# Tuning a minibinder against a uracil-DNA glycosylase-like protein

The starting design is a 65-residue minibinder that sets its third strand and second helix against a uracil-DNA glycosylase-like domain-containing protein from Actinomycetes. All structures and binding effects here are computed predictions, not experimental findings.

Target: MGADDHRTTVDWRGTTVLTLADLWPDRPRAMVVGLHPVPCSVEAGHYFQGQVGQRQLHRLASTGLLPAPTDGTFFEPGALAAGVGFANVVRRPASGAAVTPDEVADGRERLLAQLTERAVPLVVCLTRLPVKALLGREGRPGYQDAELPGGIRVFRMPGPFAPAVEVADVLADLELPR

Starting binder: NMTKKDFEKVAKEKGIEILKFLEKGTKKGIFHLLIVRYKGRIYELKSFDADDFDNLFLSLVNDHS

Modelled complex:
Amino acid sequence: MGADDHRTTVDWRGTTVLTLADLWPDRPRAMVVGLHPVPCSVEAGHYFQGQVGQRQLHRLASTGLLPAPTDGTFFEPGALAAGVGFANVVRRPASGAAVTPDEVADGRERLLAQLTERAVPLVVCLTRLPVKALLGREGRPGYQDAELPGGIRVFRMPGPFAPAVEVADVLADLELPR
Amino acid sequence: NMTKKDFEKVAKEKGIEILKFLEKGTKKGIFHLLIVRYKGRIYELKSFDADDFDNLFLSLVNDHS
């Protein structure tokens, strides 16, 4: 019967919407955070099913933070076993950066409370968008100068279309949490 | 989902030259293709999923570095 389906519903400003459940490992080493789920990922019931997300997750897996799946595209079982979880700042499915400032502010507040409560030491952002949502600016590839409340470090992946030498340089800096 | 005019508008705003745009019905659904020149490089973006296709283009525009 295969992989778990992570679809769930939330009340979104008076409307029930289908989204992806936040996935918290028992002893978090890191959380991979996106801005919002995309419709194809929600339809699949699994995180980051688009080409960009898959590219960035495979790159992240090359660092040893989490394993890549041996078959298919579902990173969650291996990631959770390695202490790596998944969440989005805004839980409403959308395309691109089509979220409002109020949605981002509410999502940031919700997510920061959860990250702090669970003592998450590291947030990895696959693109600049969740960095901007969490820190107020797009940042640079790699570790951000600013931390989230509680001393949580933020690591931004190199851009999905960055040159290979830049990707290698940025990923070499990732310090694996214990 | 973005239309051709939406892609053209964003491309003009960001200095991206569209070299080819195609949407073609197939047995697998609609195939989407966009070939662009951006900052001296050529990129081929393609997908059978409209949301994935939009995200590829927007990631190029917004997350290049």

The binder's Tyr43, Leu45 and Leu60 gather around Phe161 in a target loop, while its Asp63 rests on the loop's Pro160. The target's Gln51 hydrogen-bonds with the binder's Asp52 and Lys46 backbone, and lies against its Leu56. Elsewhere, binder Asp51 meets target Pro39, and binder Asn62 meets target Arg128.

Each round changes the incumbent, meaning the best binder so far.

## 1. Proline in place of Gly25

Modelling proline in place of Gly25 suggests essentially unchanged binding. Neither residue makes lasting contact with the target from this spot in strand 1, which probably explains the indifference. Glycine stays.

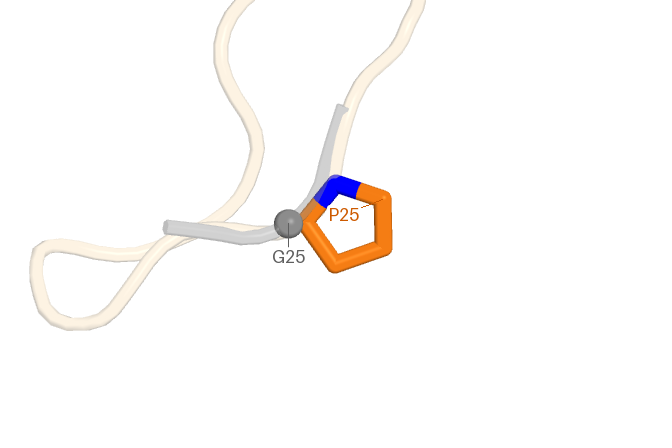
Proline (orange) in place of Gly25 (gray), with no target residue, otherwise blue, near enough to draw. Only one of the repeated predictions is pictured each time, with dashes for its possible hydrogen bonds; a bond that most other predictions lack is treated as absent in the text.

## 2. Glutamate in place of Asn62

With glutamate in place of Asn62, the variant is predicted to perform worse than the incumbent. The asparagine, in helix 2, lies against the target's Arg128 and hydrogen-bonds to it, whereas the variant cannot be placed reliably. An acid beside arginine looks attractive, but glutamate may be too long for this spacing. The change is dropped.

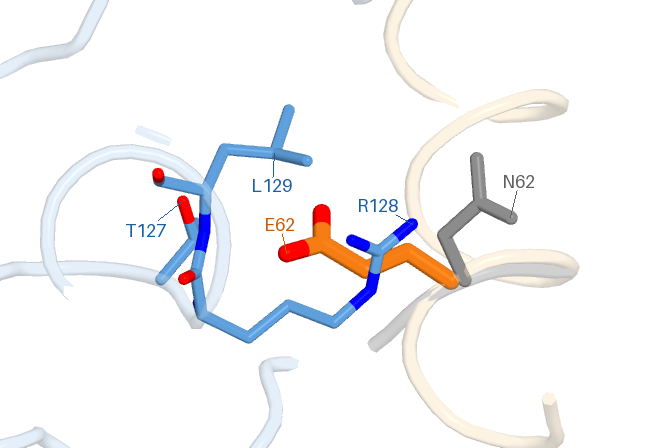
Glutamate in place of Asn62, overlaid on the earlier pose, with target Thr127, Arg128 and Leu129.

## 3. Serine in place of Leu58

Serine in place of Leu58 produces predicted binding about equivalent to the incumbent's. This helix 2 leucine has no persistent target contact, and serine only grazes the target's Arg128. The binder shifts and its Asp52 comes off target Gly50, apparently at little net cost. Leucine stays.

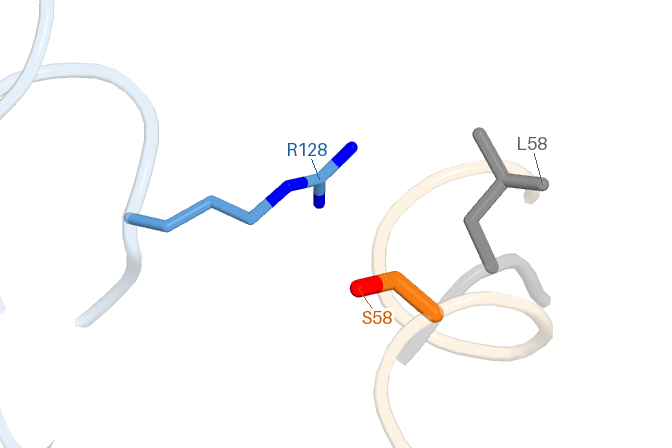
Serine in place of Leu58, with the old binder overlaid on the new pose beside target Arg128.

## 4. Aspartate in place of Asn62

For aspartate in place of Asn62, computed binding is higher. The side chain still lies against the target's Arg128, but a salt bridge replaces the neutral hydrogen bonding, and binder Asp63 gains contact with target Phe161. Aspartate adds charge while keeping asparagine's length, which plausibly explains why it helps where glutamate does not. This becomes the incumbent.

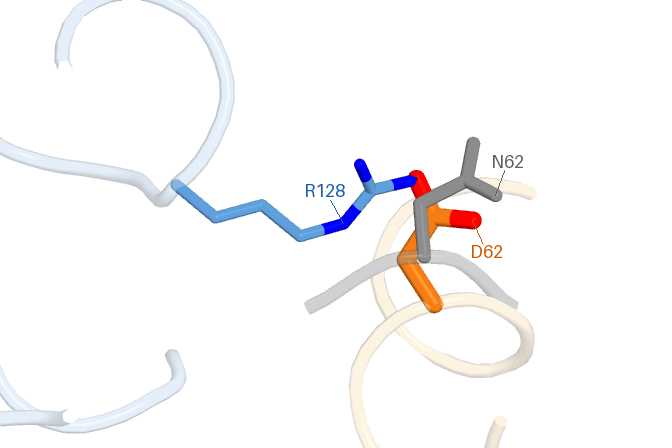
Aspartate in place of Asn62, beside target Arg128.

## 5. Glutamate in place of Asp52

The variant with glutamate in place of Asp52 shows reduced predicted binding. From helix 2, either acid hydrogen-bonds to the backbone and side chain of the target's Gln51. However, glutamate loses contact with target Gly50, and neighbouring binder Asp51 loses a hydrogen bond to target Ser95. The extra methylene may push this stretch out of position. Asp52 stays.

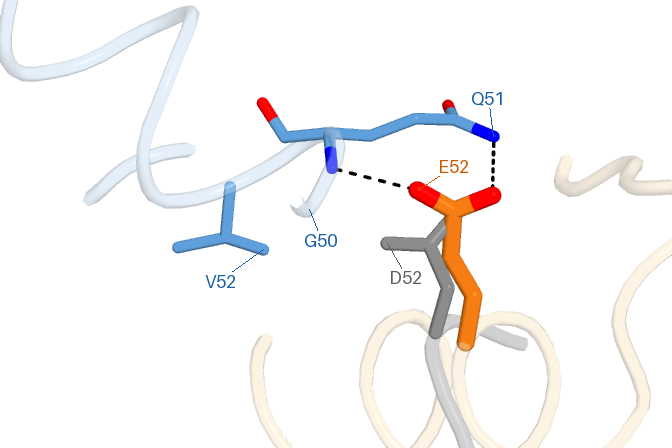
Glutamate in place of Asp52, with target Gly50, Gln51 and Val52.

## 6. Lysine in place of Arg41, glutamate in place of Asp52

Modelling lysine in place of Arg41 together with glutamate in place of Asp52 suggests much poorer binding. In the incumbent, Arg41 on strand 3 just brushes target Pro163, while Asp52 engages target Gly50 and Gln51. The variant finds no dependable orientation. Glutamate is already unfavorable alone, and lysine may add to the damage, but it is never tested separately. Neither is kept.

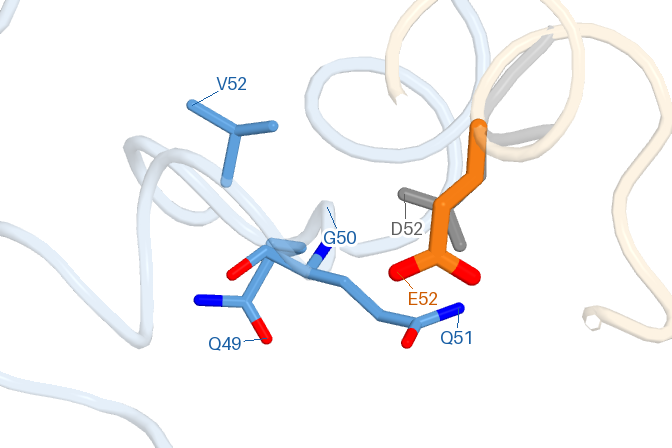
Glutamate in place of Asp52, overlaid on the earlier pose, with target Gln49, Gly50, Gln51 and Val52.

## 7. Phenylalanine in place of His64

With phenylalanine in place of His64, the variant is predicted to outperform the incumbent. A polar ring becomes a hydrophobic one near the end of helix 2, yet neither holds onto the target, so the contacts do not explain the gain. Phe64 carries forward.

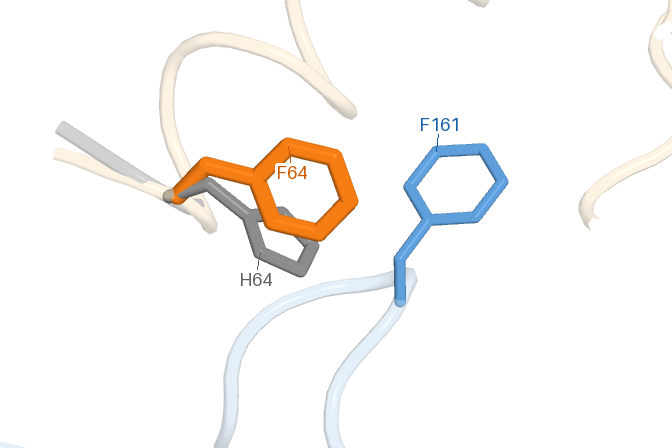
Phenylalanine in place of His64, with target Phe161.

## 8. Threonine in place of Ile42

Threonine in place of Ile42 produces tighter modelled binding than the incumbent's. Both are beta-branched residues suited to strand 3, threonine being smaller and more polar. Neither consistently touches the target, leaving the cause unclear. Thr42 joins the incumbent.

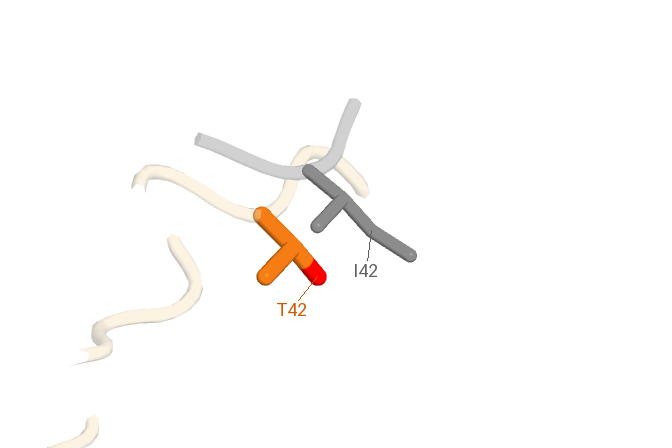
Threonine in place of Ile42, with no target residue close enough to show.

## 9. Methionine in place of Asp63

For methionine in place of Asp63, predicted binding is far lower. In the incumbent, this helix 2 aspartate nestles against the target's Gly159 and Phe161 and hydrogen-bonds to the latter's backbone. With methionine, the binder's placement becomes uncertain. A carboxylate is a good partner for a loop's backbone amide, and a greasy thioether is probably a poor substitute. Asp63 stays.

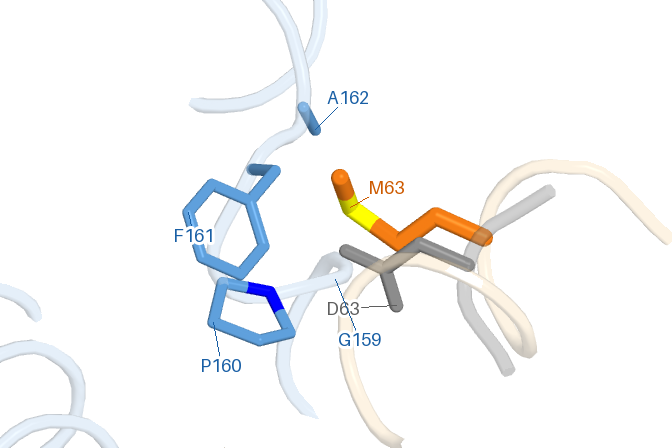
Methionine in place of Asp63, with target Gly159, Pro160, Phe161 and Ala162.

## 10. Serine in place of Leu60

The variant with serine in place of Leu60 shows sharply reduced computed binding. Serine still touches the target's Phe161 from helix 2, but offers the ring much less hydrophobic surface, the likely cause.

Other contacts rearrange: binder Leu56 moves from target Gln51 to Val52, binder Leu58 reaches target Gly96, and binder Asn1 hydrogen-bonds to target Ser95. These additions evidently do not compensate, and Leu60 stays.

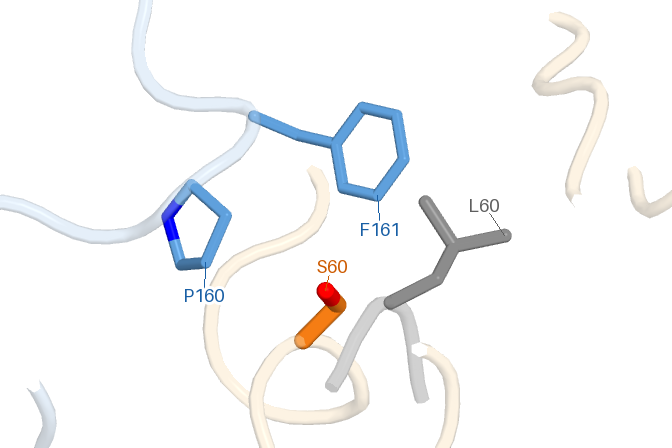
Serine in place of Leu60, with target Pro160 and Phe161.

## 11. Valine in place of Tyr43, tryptophan in place of Asp51

Modelling valine in place of Tyr43 with tryptophan in place of Asp51 suggests better binding. On strand 3, the incumbent's tyrosine only skims the target's Phe161, whereas valine sits snugly against it. The binder's Leu56 and Ser59 also close on that phenylalanine, and its Arg41 gains a hydrogen bond to the same residue's backbone.

In helix 2, tryptophan keeps contact with target Ser95 but gives up aspartate's hydrogen bond there and its contact with target Pro39. The compact valine may let the target loop settle closer, while the indole may supply useful surface. Neither change is isolated, so the credit belongs to the pair, and both carry forward.

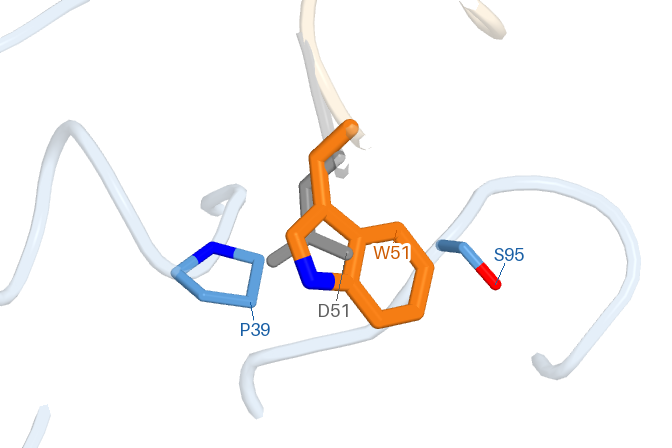
Tryptophan in place of Asp51, with target Pro39 and Ser95.

## 12. Phenylalanine in place of Asp63

With phenylalanine in place of Asp63, the variant is predicted to perform far worse than the incumbent. The new ring leans on the target's Phe161 and Ala162, but the contact with target Gly159 and the backbone hydrogen bond disappear. Taken with methionine, this suggests that hydrophobic bulk cannot replace a short hydrogen-bond acceptor here. Aspartate remains.

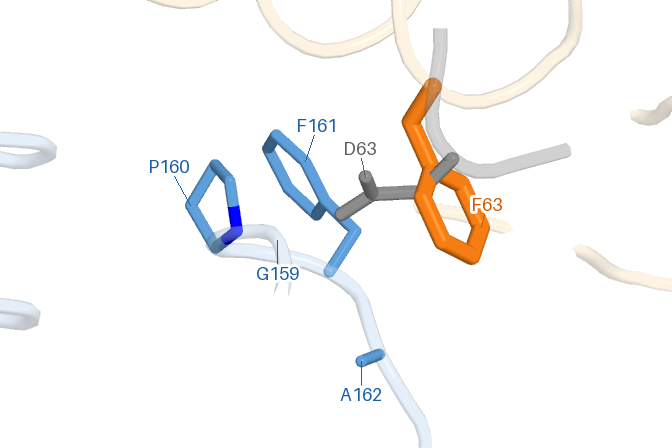
Phenylalanine in place of Asp63, with target Gly159, Pro160, Phe161 and Ala162.

## 13. Tyrosine in place of Trp51, phenylalanine in place of Leu56

Tyrosine in place of Trp51, combined with phenylalanine in place of Leu56, produces much looser predicted binding. The incumbent's Trp51 rests on target Ser95, and its Leu56 spans target Gln51 and Phe161. The variant has no trustworthy docking arrangement. A rigid ring might crowd leucine's space, or tyrosine might cover less than tryptophan, but the effects cannot be separated. Both helix 2 changes are dropped.

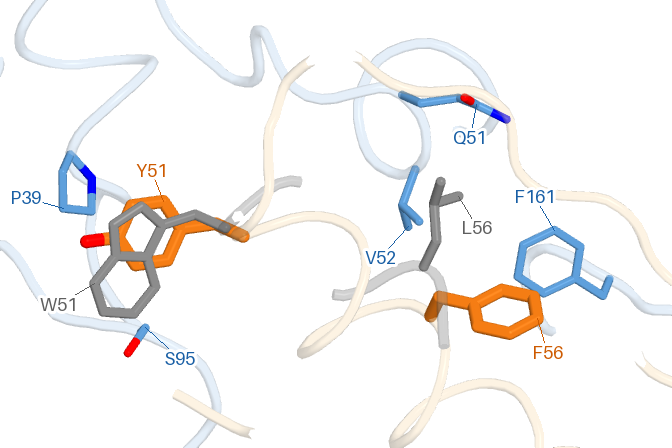
Tyrosine in place of Trp51 and phenylalanine in place of Leu56, with target Pro39, Gln51, Val52, Ser95 and Phe161.

## 14. Asparagine in place of Asp52 and Asp62

For asparagine in place of both Asp52 and Asp62, expected binding is far lower. Binder Asn52 touches target Gly50 and keeps the hydrogen bond to target Gln51's backbone, but loses the one to its side chain. Binder Asn62 trades the salt bridge with target Arg128 for a hydrogen bond.

Shape barely changes, so losing the carboxylates probably matters. Round 4 supports that for position 62, though the share from position 52 is unknown. Both aspartates stay.

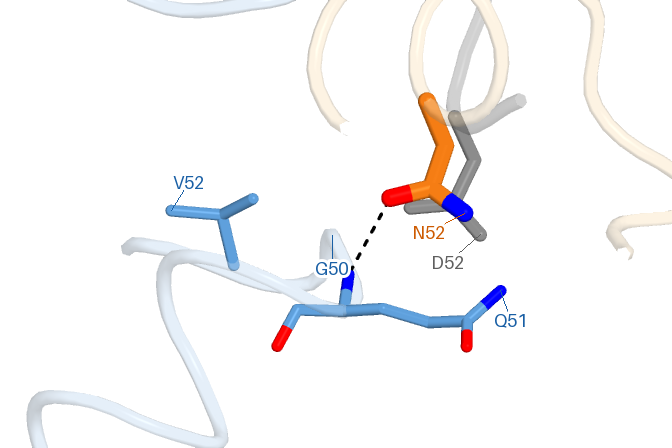
Asparagine in place of Asp52, with target Gly50, Gln51 and Val52.

## 15. Isoleucine in place of Ser59

The variant with isoleucine in place of Ser59 shows greatly reduced modelled binding. Serine sits against the target's Phe161 from helix 2, while the variant cannot be docked with confidence. A bulky, branched side chain probably lacks room beside that ring. Ser59 stays.

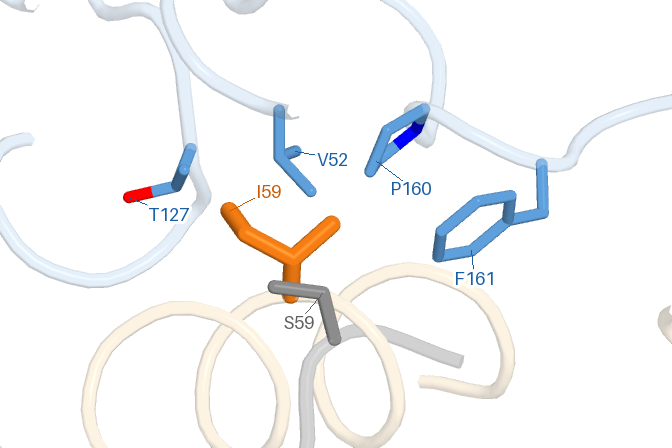
Isoleucine in place of Ser59, with target Val52, Thr127, Pro160 and Phe161.

## The final design and what the target favors

The best design is the incumbent from round 11, carrying Thr42, Val43, Trp51, Asp62 and Phe64. It is predicted to bind far better than the start, with a confidently modelled interface.

Final binder: NMTKKDFEKVAKEKGIEILKFLEKGTKKGIFHLLIVRYKGRTVELKSFDAWDFDNLFLSLVDDFS

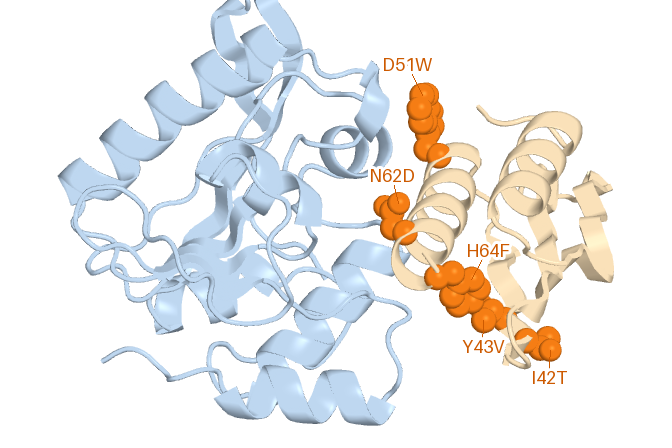
The final complex, with the target pale blue, the binder pale orange and side chains that differ from the start as orange spheres.

The predictions favor a close, mostly hydrophobic cradle for the target's Phe161, formed by the binder's Val43, Leu45, Leu56 and Leu60, with a small serine at 59. Binder Arg41 and Asp63 hold that loop's backbone. Trp51 on the binder covers target Ser95, though it and Val43 are supported only as a pair. The binder's Thr42 and Phe64 are favored without a contact to explain why.

Around the cradle, the predictions favor short acids: binder Asp52 for target Gln51, alongside the binder's Lys46 backbone, binder Asp62 for target Arg128, and binder Asp63 for the loop. On the binder, they argue against lengthening 52 or 62 to glutamate, neutralizing both together, making 63 hydrophobic, putting a bulky branch at 59, or shrinking Leu60 to a small polar residue.